The target is a GTA-gp10 family protein from Pelagibacterium, possibly a single domain of it. Its binding site is mostly helical, with a hydrophobic patch beside a stretch that mixes small, nonpolar and charged side chains.

Target sequence: MAIPTKGEHTVTVGAGEFTLAFTLGACAAIEGQFEGRGLQSILADVQGDDPKVTTLLVIIWAGLKKHHSLTLDEVGDLVTMEEAPLWGEAIAKGLASGSSEARGEANPRKAAKAR

We start from a 65-residue minibinder with two helices: SSEEEKEEEIKAALENASTALKIYQEIKKRRGKNMSEREERRLQLLALKMQLKAIKILFTIMLSS

Modelled complex:
Amino acid sequence: MAIPTKGEHTVTVGAGEFTLAFTLGACAAIEGQFEGRGLQSILADVQGDDPKVTTLLVIIWAGLKKHHSLTLDEVGDLVTMEEAPLWGEAIAKGLASGSSEARGEANPRKAAKAR
Amino acid sequence: SSEEEKEEEIKAALENASTALKIYQEIKKRRGKNMSEREERRLQLLALKMQLKAIKILFTIMLSS
Repeated sequence: MAIPTKGEHTVTVGAGEFTLAFTLGACAAIEGQFEGRGLQSILADVQGDDPKVTTLLVIIWAGLKKHHSLTLDEVGDLVTMEEAPLWGEAIAKGLASGSSEARGEANPRKAAKAR
Repeated sequence: SSEEEKEEEIKAALENASTALKIYQEIKKRRGKNMSEREERRLQLLALKMQLKAIKILFTIMLSS
């Protein structure tokens, strides 16, 4: 699965191909959906005994904002229960790639070459 | 060092996300054969929890970098 652009990850689902990008704008969009709560506070909710599908949907929606013009309702219709795990893995890959680039290391290619 | 610890944590989180996907693929293979609806729901919840935990860890690393 090639990553065509640094800090981004493309996922293929039944509805087509979608590119996730976790920019500062994506982080701000997430906070906006939770009444301006800080992202760290929102992420603390993820570890509860009753994890929220809504939080996953908001994260997907925010990651799609750079390359796609979808509302949260449209993302909710796009993400099926069958394919939700594909989106979760894509988020993880997009975040991992962005973390490497955000640090600006001289030789950060180990993830790409190691697999 | 701190960079080596972050890299290992990223790798572990990616493995958790991959494992969650594998759990779901196994559910799809066994659905309607030798897996009850109750067992299916429990495995789906487990997979969701693993993915959300991985995502939280990766966001935390990204924001602290």

Every structure and effect on binding here is a prediction model's best guess, and none is measured. Each round mutates the best design so far, the template, and is compared with it. Mutated positions always belong to the binder.

Problem: Can we order E to Y at position 3 without expecting to lose binding?

Solution: Yes, binding should hold steady. In the first helix, E3 forms a salt bridge with target R103, whereas tyrosine rests against target E101. Either the bridge matters little or the new contact makes up for it. The template stays.

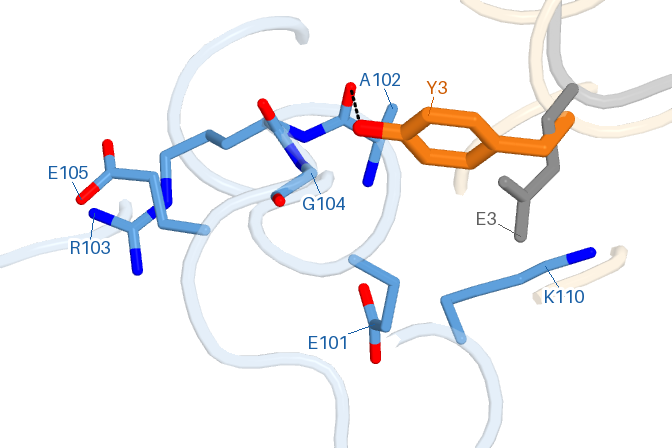
E to Y at position 3 near target E101 and R103, with the old side chain gray, the new one orange and target residues blue. The close-ups each come from a single predicted structure, whose polar contacts are dashed; the text counts only contacts that most of the models share.

Problem: Would a variant with E to D at position 7 and L to F at position 63 bind less well than the template?

Solution: Yes, less well, the model predicts. Neither acid at position 7 holds a steady contact. On the second helix, L63 lies against target L39, while the bulkier phenylalanine meets target L24 and C27 instead. Leaving L39 may be the cost, though the mutations are not separated.

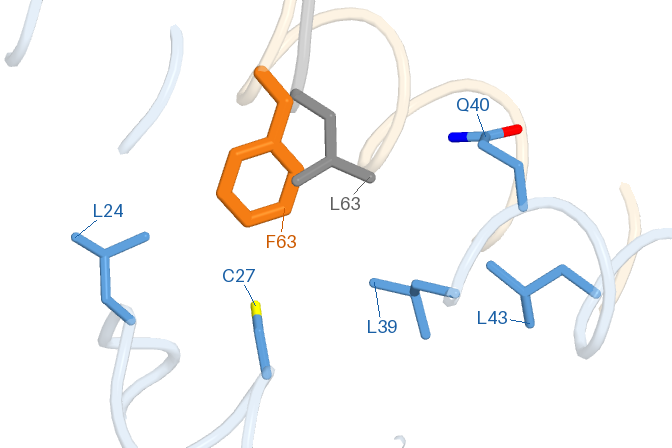
L to F at position 63, with target L24, C27 and L39.

Problem: Does F to Y at position 59 strengthen predicted binding?

Solution: No, predicted binding gets much weaker. Binder F59 nestles among target F22, I30, L39, L43, I59 and L95. Tyrosine keeps most of these neighbors, trading I59 for C27, and binder K28 gains a salt bridge with target E82. The likely trouble is the hydroxyl, which is costly to bury among hydrophobic side chains.

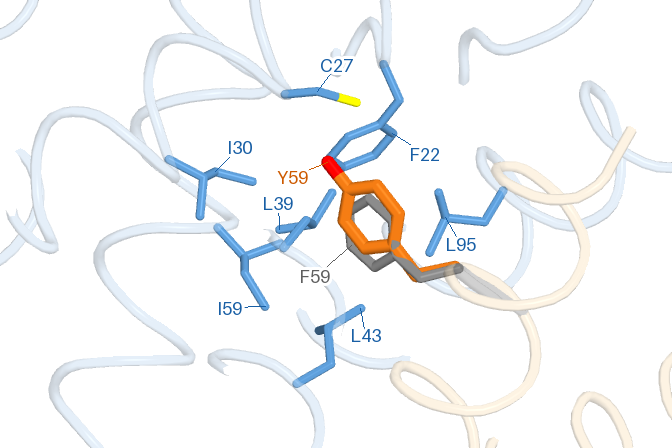
F to Y at position 59 among target F22, C27, I30, L39, L43, I59 and L95.

Problem: Is L to V at position 14 tolerated without loss of predicted affinity?

Solution: Yes, and predicted affinity even improves. Leucine presses against target A92, K93 and A96, which valine only grazes. Meanwhile binder S18 gains a hydrogen bond to target E89, and binder K49 a salt bridge with target D49. Perhaps the shorter side chain lets the binder settle more comfortably. This becomes the template.

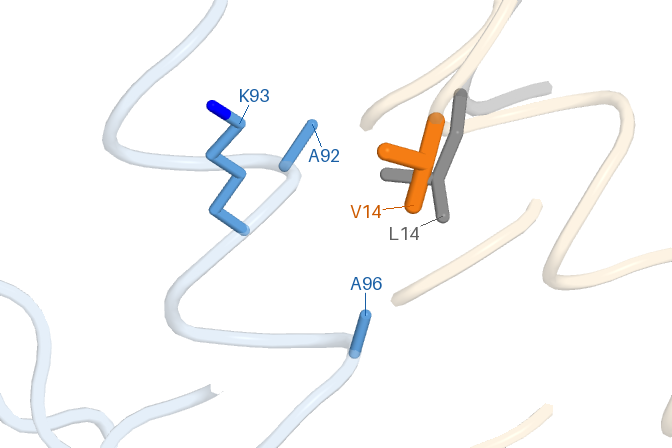
L to V at position 14, with target A92, K93 and A96.

Problem: What is the computed binding outcome of I to S at position 55?

Solution: A large predicted reduction. Binder I55 makes a hydrophobic contact with target I91, and with serine the model cannot place the binder reliably. A small polar side chain presumably leaves that nonpolar surface poorly covered. We keep isoleucine.

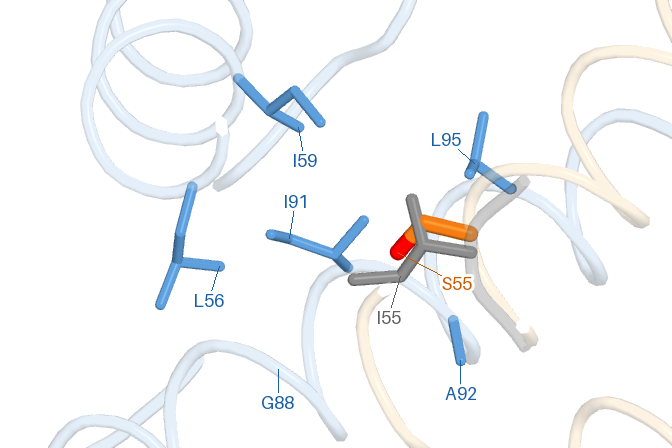
I to S at position 55, with target L56, I59, I91 and L95.

Problem: Is the interaction likely to be reinforced by I to A at position 10, A to L at position 17 and K to W at position 56?

Solution: No, it is likely to be badly undermined. In the template, I10 touches target A96, A17 skims target G88, E89 and A92, and K56 lies along target L43 and Q47. The variant has no trustworthy placement. Crowding at 17 or 56 is plausible, as is lost packing at 10.

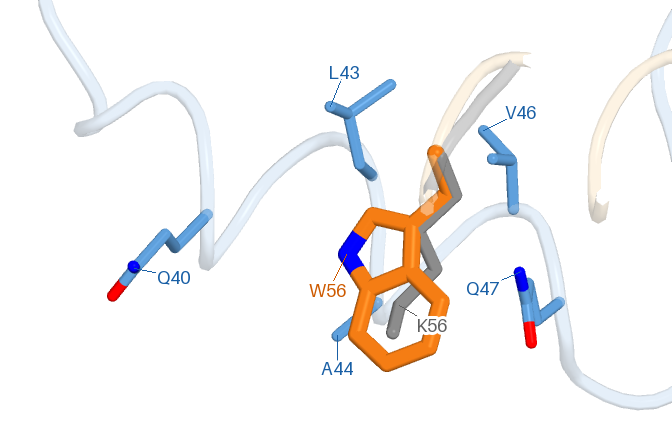
K to W at position 56, with target L43, V46 and Q47.

Problem: Can we order Y to N at position 24 with I to L at position 55 and expect to keep binding?

Solution: No, binding likely drops sharply. Asparagine retains tyrosine's hydrogen bond to the backbone of target E82 and its contact with P85, but loses the packing against E82. Leucine still meets target I91 and adds I59 and A92. The missing ring or the altered branching could be responsible; extra contacts alone do not ensure a better fit.

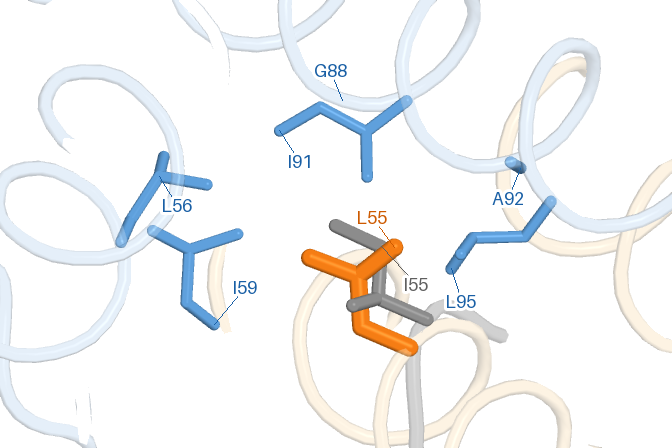
I to L at position 55, with target I59, I91 and A92.

Problem: Would a variant with E to R at position 7 and K to N at position 49 bind less well than the template?

Solution: No, it is predicted to bind better. Position 7 still has no steady partner. Position 49 exchanges its salt bridge with target D49 for a hydrogen bond to the backbone of target G48 and contact with P51, while binder K53 reaches target Q47. A short amide may suit this loop, or the charge reversal may help. Both mutations enter the template.

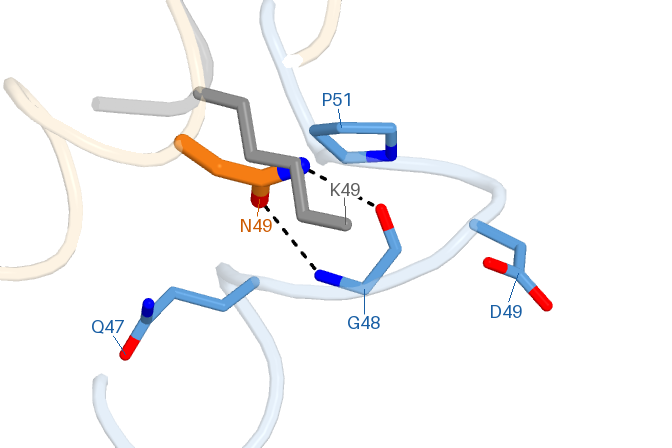
K to N at position 49, with target Q47, G48, D49 and P51.

Problem: Do R to D at position 7, I to F at position 10 and N to I at position 49 strengthen modelled binding?

Solution: No, modelled binding gets far weaker. Position 7 remains unpaired, and phenylalanine adds target S99 to the A96 contact. Isoleucine keeps target P51, but its side chain cannot hydrogen-bond to G48. Binder L58 also loses target A96. These losses may contribute, but no single mutation can be blamed.

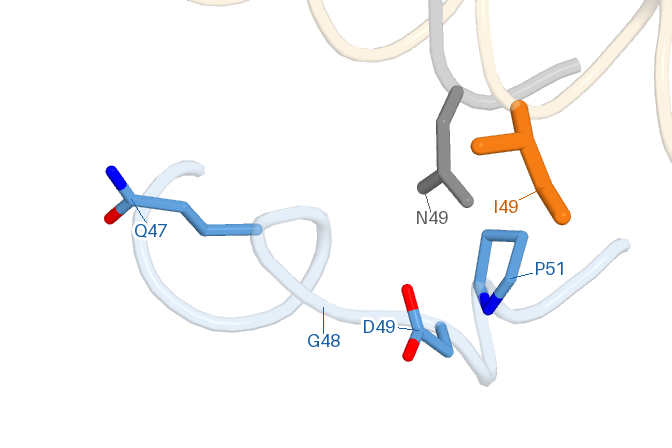
N to I at position 49, with target G48 and P51.

Problem: Are E to R at position 9, R to D at position 42 and Q to L at position 51 tolerated without loss of computed affinity?

Solution: No, computed affinity is lost. Positions 9 and 42 have no steady target contact before or after. Leucine fits against target P85 and G88 as glutamine does, but gives up the hydrogen bond to the P85 backbone, and binder L52 slips off target L56. The missing bond is a reasonable suspect, although the charge reversals could matter too.

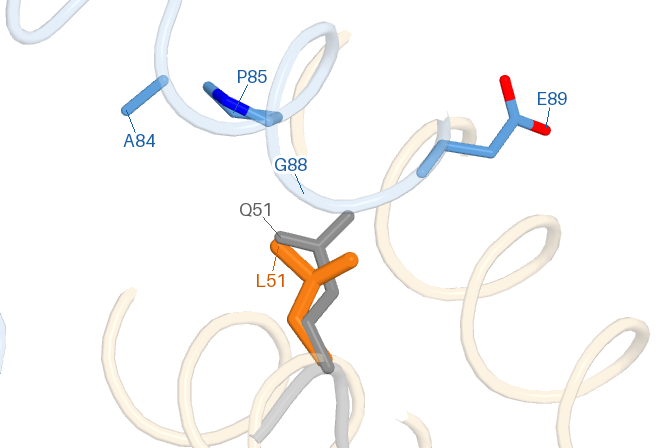
Q to L at position 51, with target P85 and G88.

Problem: What is the predicted binding outcome of K to H at position 28, Q to M at position 51 and L to Y at position 58?

Solution: A steep predicted reduction, with no dependable bound arrangement. In the template, K28 just brushes target E82, Q51 bonds to the target P85 backbone, and L58 covers target A92, L95 and A96. Methionine lacks the amide for that bond, and tyrosine may be too large for leucine's place.

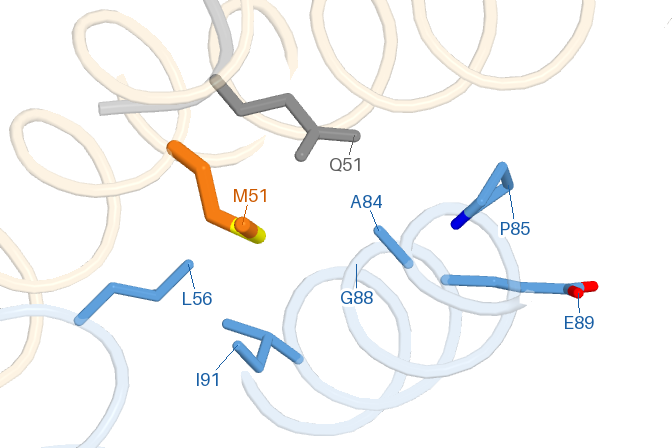
Q to M at position 51, with target A84, P85, G88 and E89.

Problem: Is the interaction likely to be reinforced by R to Y at position 7, A to R at position 17 and L to V at position 63?

Solution: No, it is likely to be severely undermined. Tyrosine finds no steady partner, and valine keeps target L39. Arginine, where alanine hardly touched, forms a salt bridge with target E89 and leans on A92. But the binder shifts: its I10 leaves target A96, its S18 loses the bond to E89, and its L21 leaves P85. The long arginine may be wedging the helices apart.

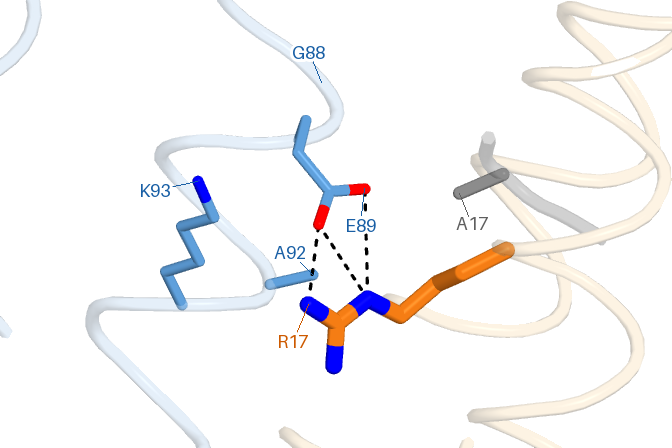
A to R at position 17, with target E89 and A92.

Problem: Can we order V to A at position 14 with K to L at position 56 without expecting to lose binding?

Solution: No, binding likely falls a long way, and the binder's placement becomes uncertain. V14 lightly touches target A92, K93 and A96, and K56 rests on target L43. Although valine improves on leucine at 14, alanine may be too small; alternatively, position 56 may need lysine's reach or charge.

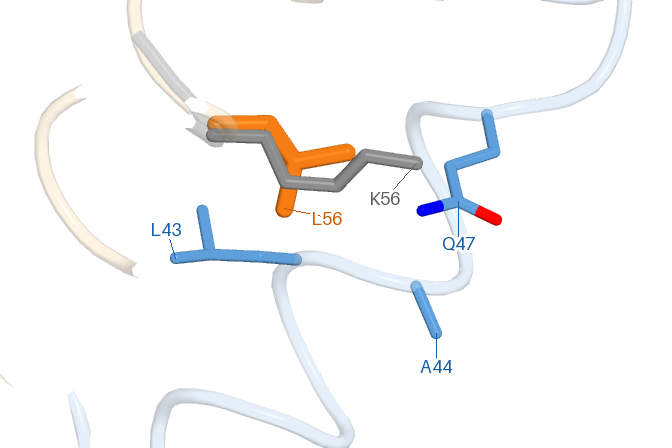
K to L at position 56, with target L43, A44 and Q47.

Problem: Would a variant with R to K at position 7, N to P at position 49 and L to D at position 58 bind less well than the template?

Solution: Yes, far less well by prediction, and no convincing complex emerges. The change at 7 is conservative and involves no steady contact. Proline, however, removes the amide that bonds to target G48 and may distort the helix, while aspartate replaces hydrophobic contact at target A92, L95 and A96 with a charge.

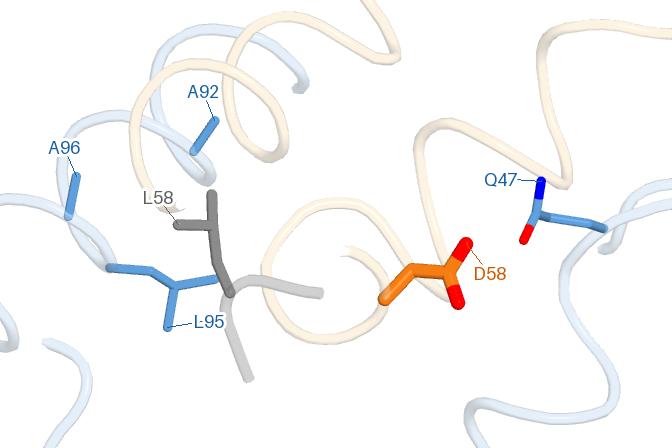
L to D at position 58, laid onto the earlier design's pose, with target A92, L95 and A96.

Problem: Do Q to N at position 51 and K to E at position 56 strengthen predicted binding?

Solution: No, predicted binding gets much weaker. Asparagine preserves the bond to the target P85 backbone but no longer packs against that residue. Glutamate keeps target L43, adds V46 and hydrogen-bonds to Q47. Elsewhere, binder L21 loses target P85 and binder N49 its bond to G48. Local gains may come at the expense of the wider fit.

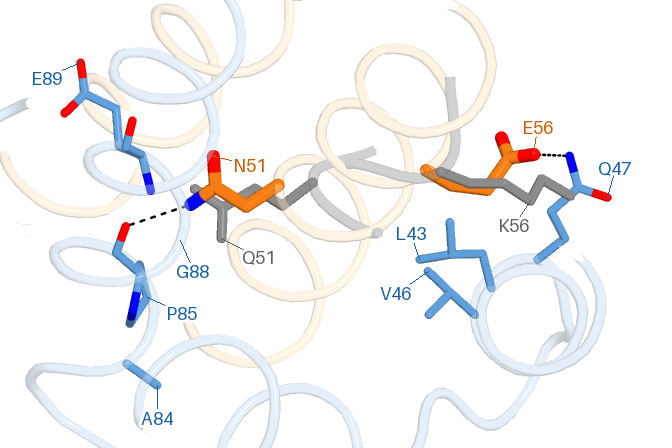
Q to N at position 51 and K to E at position 56, with target L43, V46, Q47, P85 and G88.

Problem: Are I to Q at position 55 and L to M at position 58 tolerated without loss of modelled affinity?

Solution: No, modelled affinity drops heavily, and the docking is unreliable. The original pair covers target I91, A92, L95 and A96. Glutamine, like serine earlier, brings polarity to a hydrophobic spot, which may explain the loss, though methionine's share is unknown.

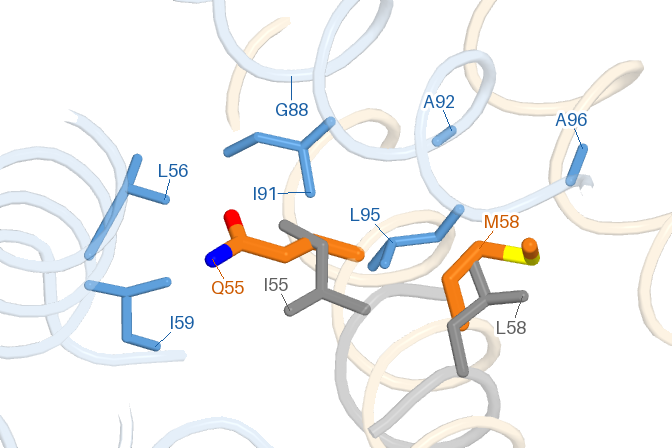
I to Q at position 55 and L to M at position 58, with target I91, A92, L95 and A96.

Problem: What is the expected binding outcome of L to V at position 52 and L to D at position 58?

Solution: A large expected reduction, again without a credible placement. Valine may fall short of target V46 and L56, which binder L52 reaches. Aspartate once more faces the nonpolar surface around target L95, though it is never tested alone.

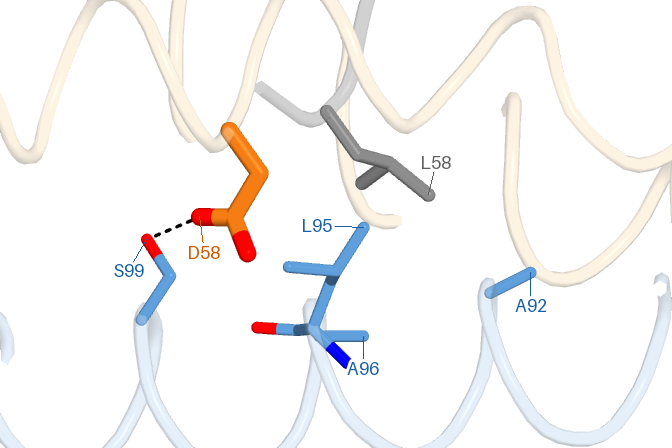
L to D at position 58, with target A92, L95, A96 and S99.

Problem: Is the interaction likely to be reinforced by I to T at position 10?

Solution: No, it is likely left as is. Threonine touches target A96 just as isoleucine does. Both branch at the beta carbon, which may be enough here. The template keeps isoleucine.

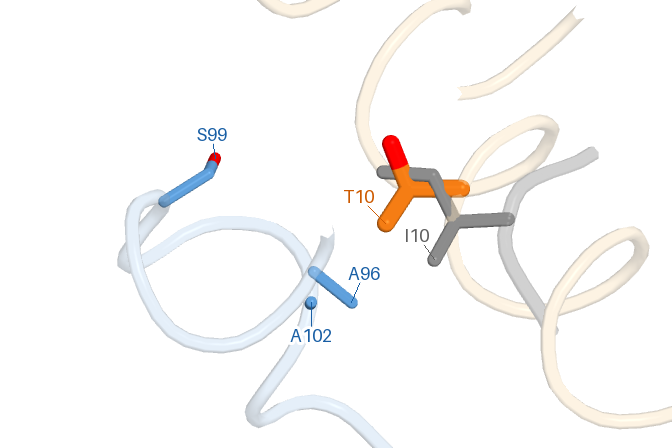
I to T at position 10, with target A96, S99 and A102.

Problem: Can we order A to I at position 47, K to G at position 53 and S to Q at position 65 without expecting to lose binding?

Solution: Yes, binding should improve. Neither A47 nor S65 has a steady contact, but isoleucine reaches target P85, and the terminal glutamine lies against target R103 and hydrogen-bonds to it. Glycine gives up the contact with target Q47. The gains, which include binder Q44 meeting target M81, seem to outweigh this and some lost packing at binder L52 and L58. All three mutations are kept, and share the credit.

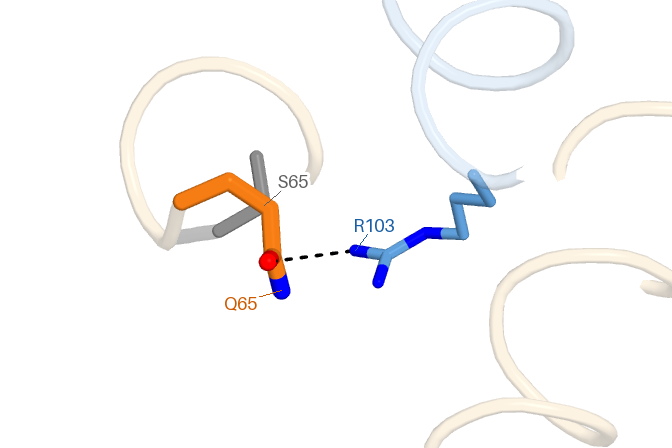
S to Q at position 65, with target R103.

This round gives the best design, predicted to bind far better than the start, with a confidently modelled interface. It carries R7, V14, I47, N49, G53 and Q65.

Final sequence: SSEEEKREEIKAAVENASTALKIYQEIKKRRGKNMSEREERRLQLLILNMQLGAIKILFTIMLSQ

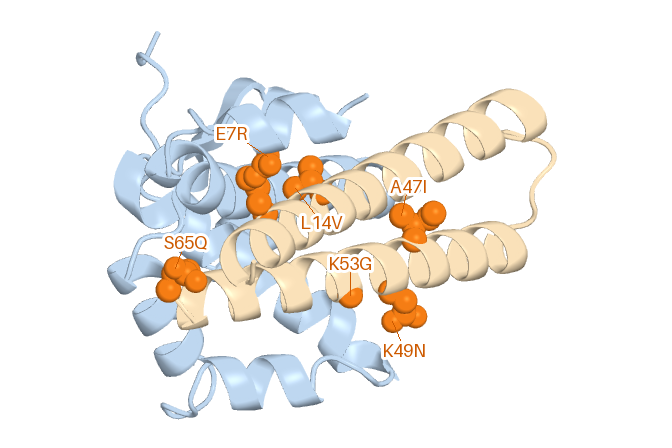
The final complex, with the target pale blue, the binder pale orange and side chains that differ from the start as orange spheres.

So what does this target want? The predictions favor a hydrophobic second helix on the binder, with F59 in the patch around target F22, I30, L39 and L43, and I55 against target I91. Single mutations argue against a hydroxyl on the first and a small polar residue at the second. Less directly, the rounds support leucines at binder positions 52, 58 and 63, facing target V46, L95 and L39, and lysine at 56, beside target L43.

Along the target's helix from E82 to A96, the predictions favor modest side chains on the binder: valine at 14, isoleucine or threonine at 10, and probably alanine at 17. Binder Y24 and Q51 supply hydrogen bonds to the target backbone along with packing, and I47 adds cover for target P85. In the final model, binder S18, K28, Q65 and R7 make polar links to target E89, E82, R103 and E105, respectively. The predictions advise against putting polar or charged groups into the hydrophobic core, and against chasing a new contact that disturbs the surrounding fit.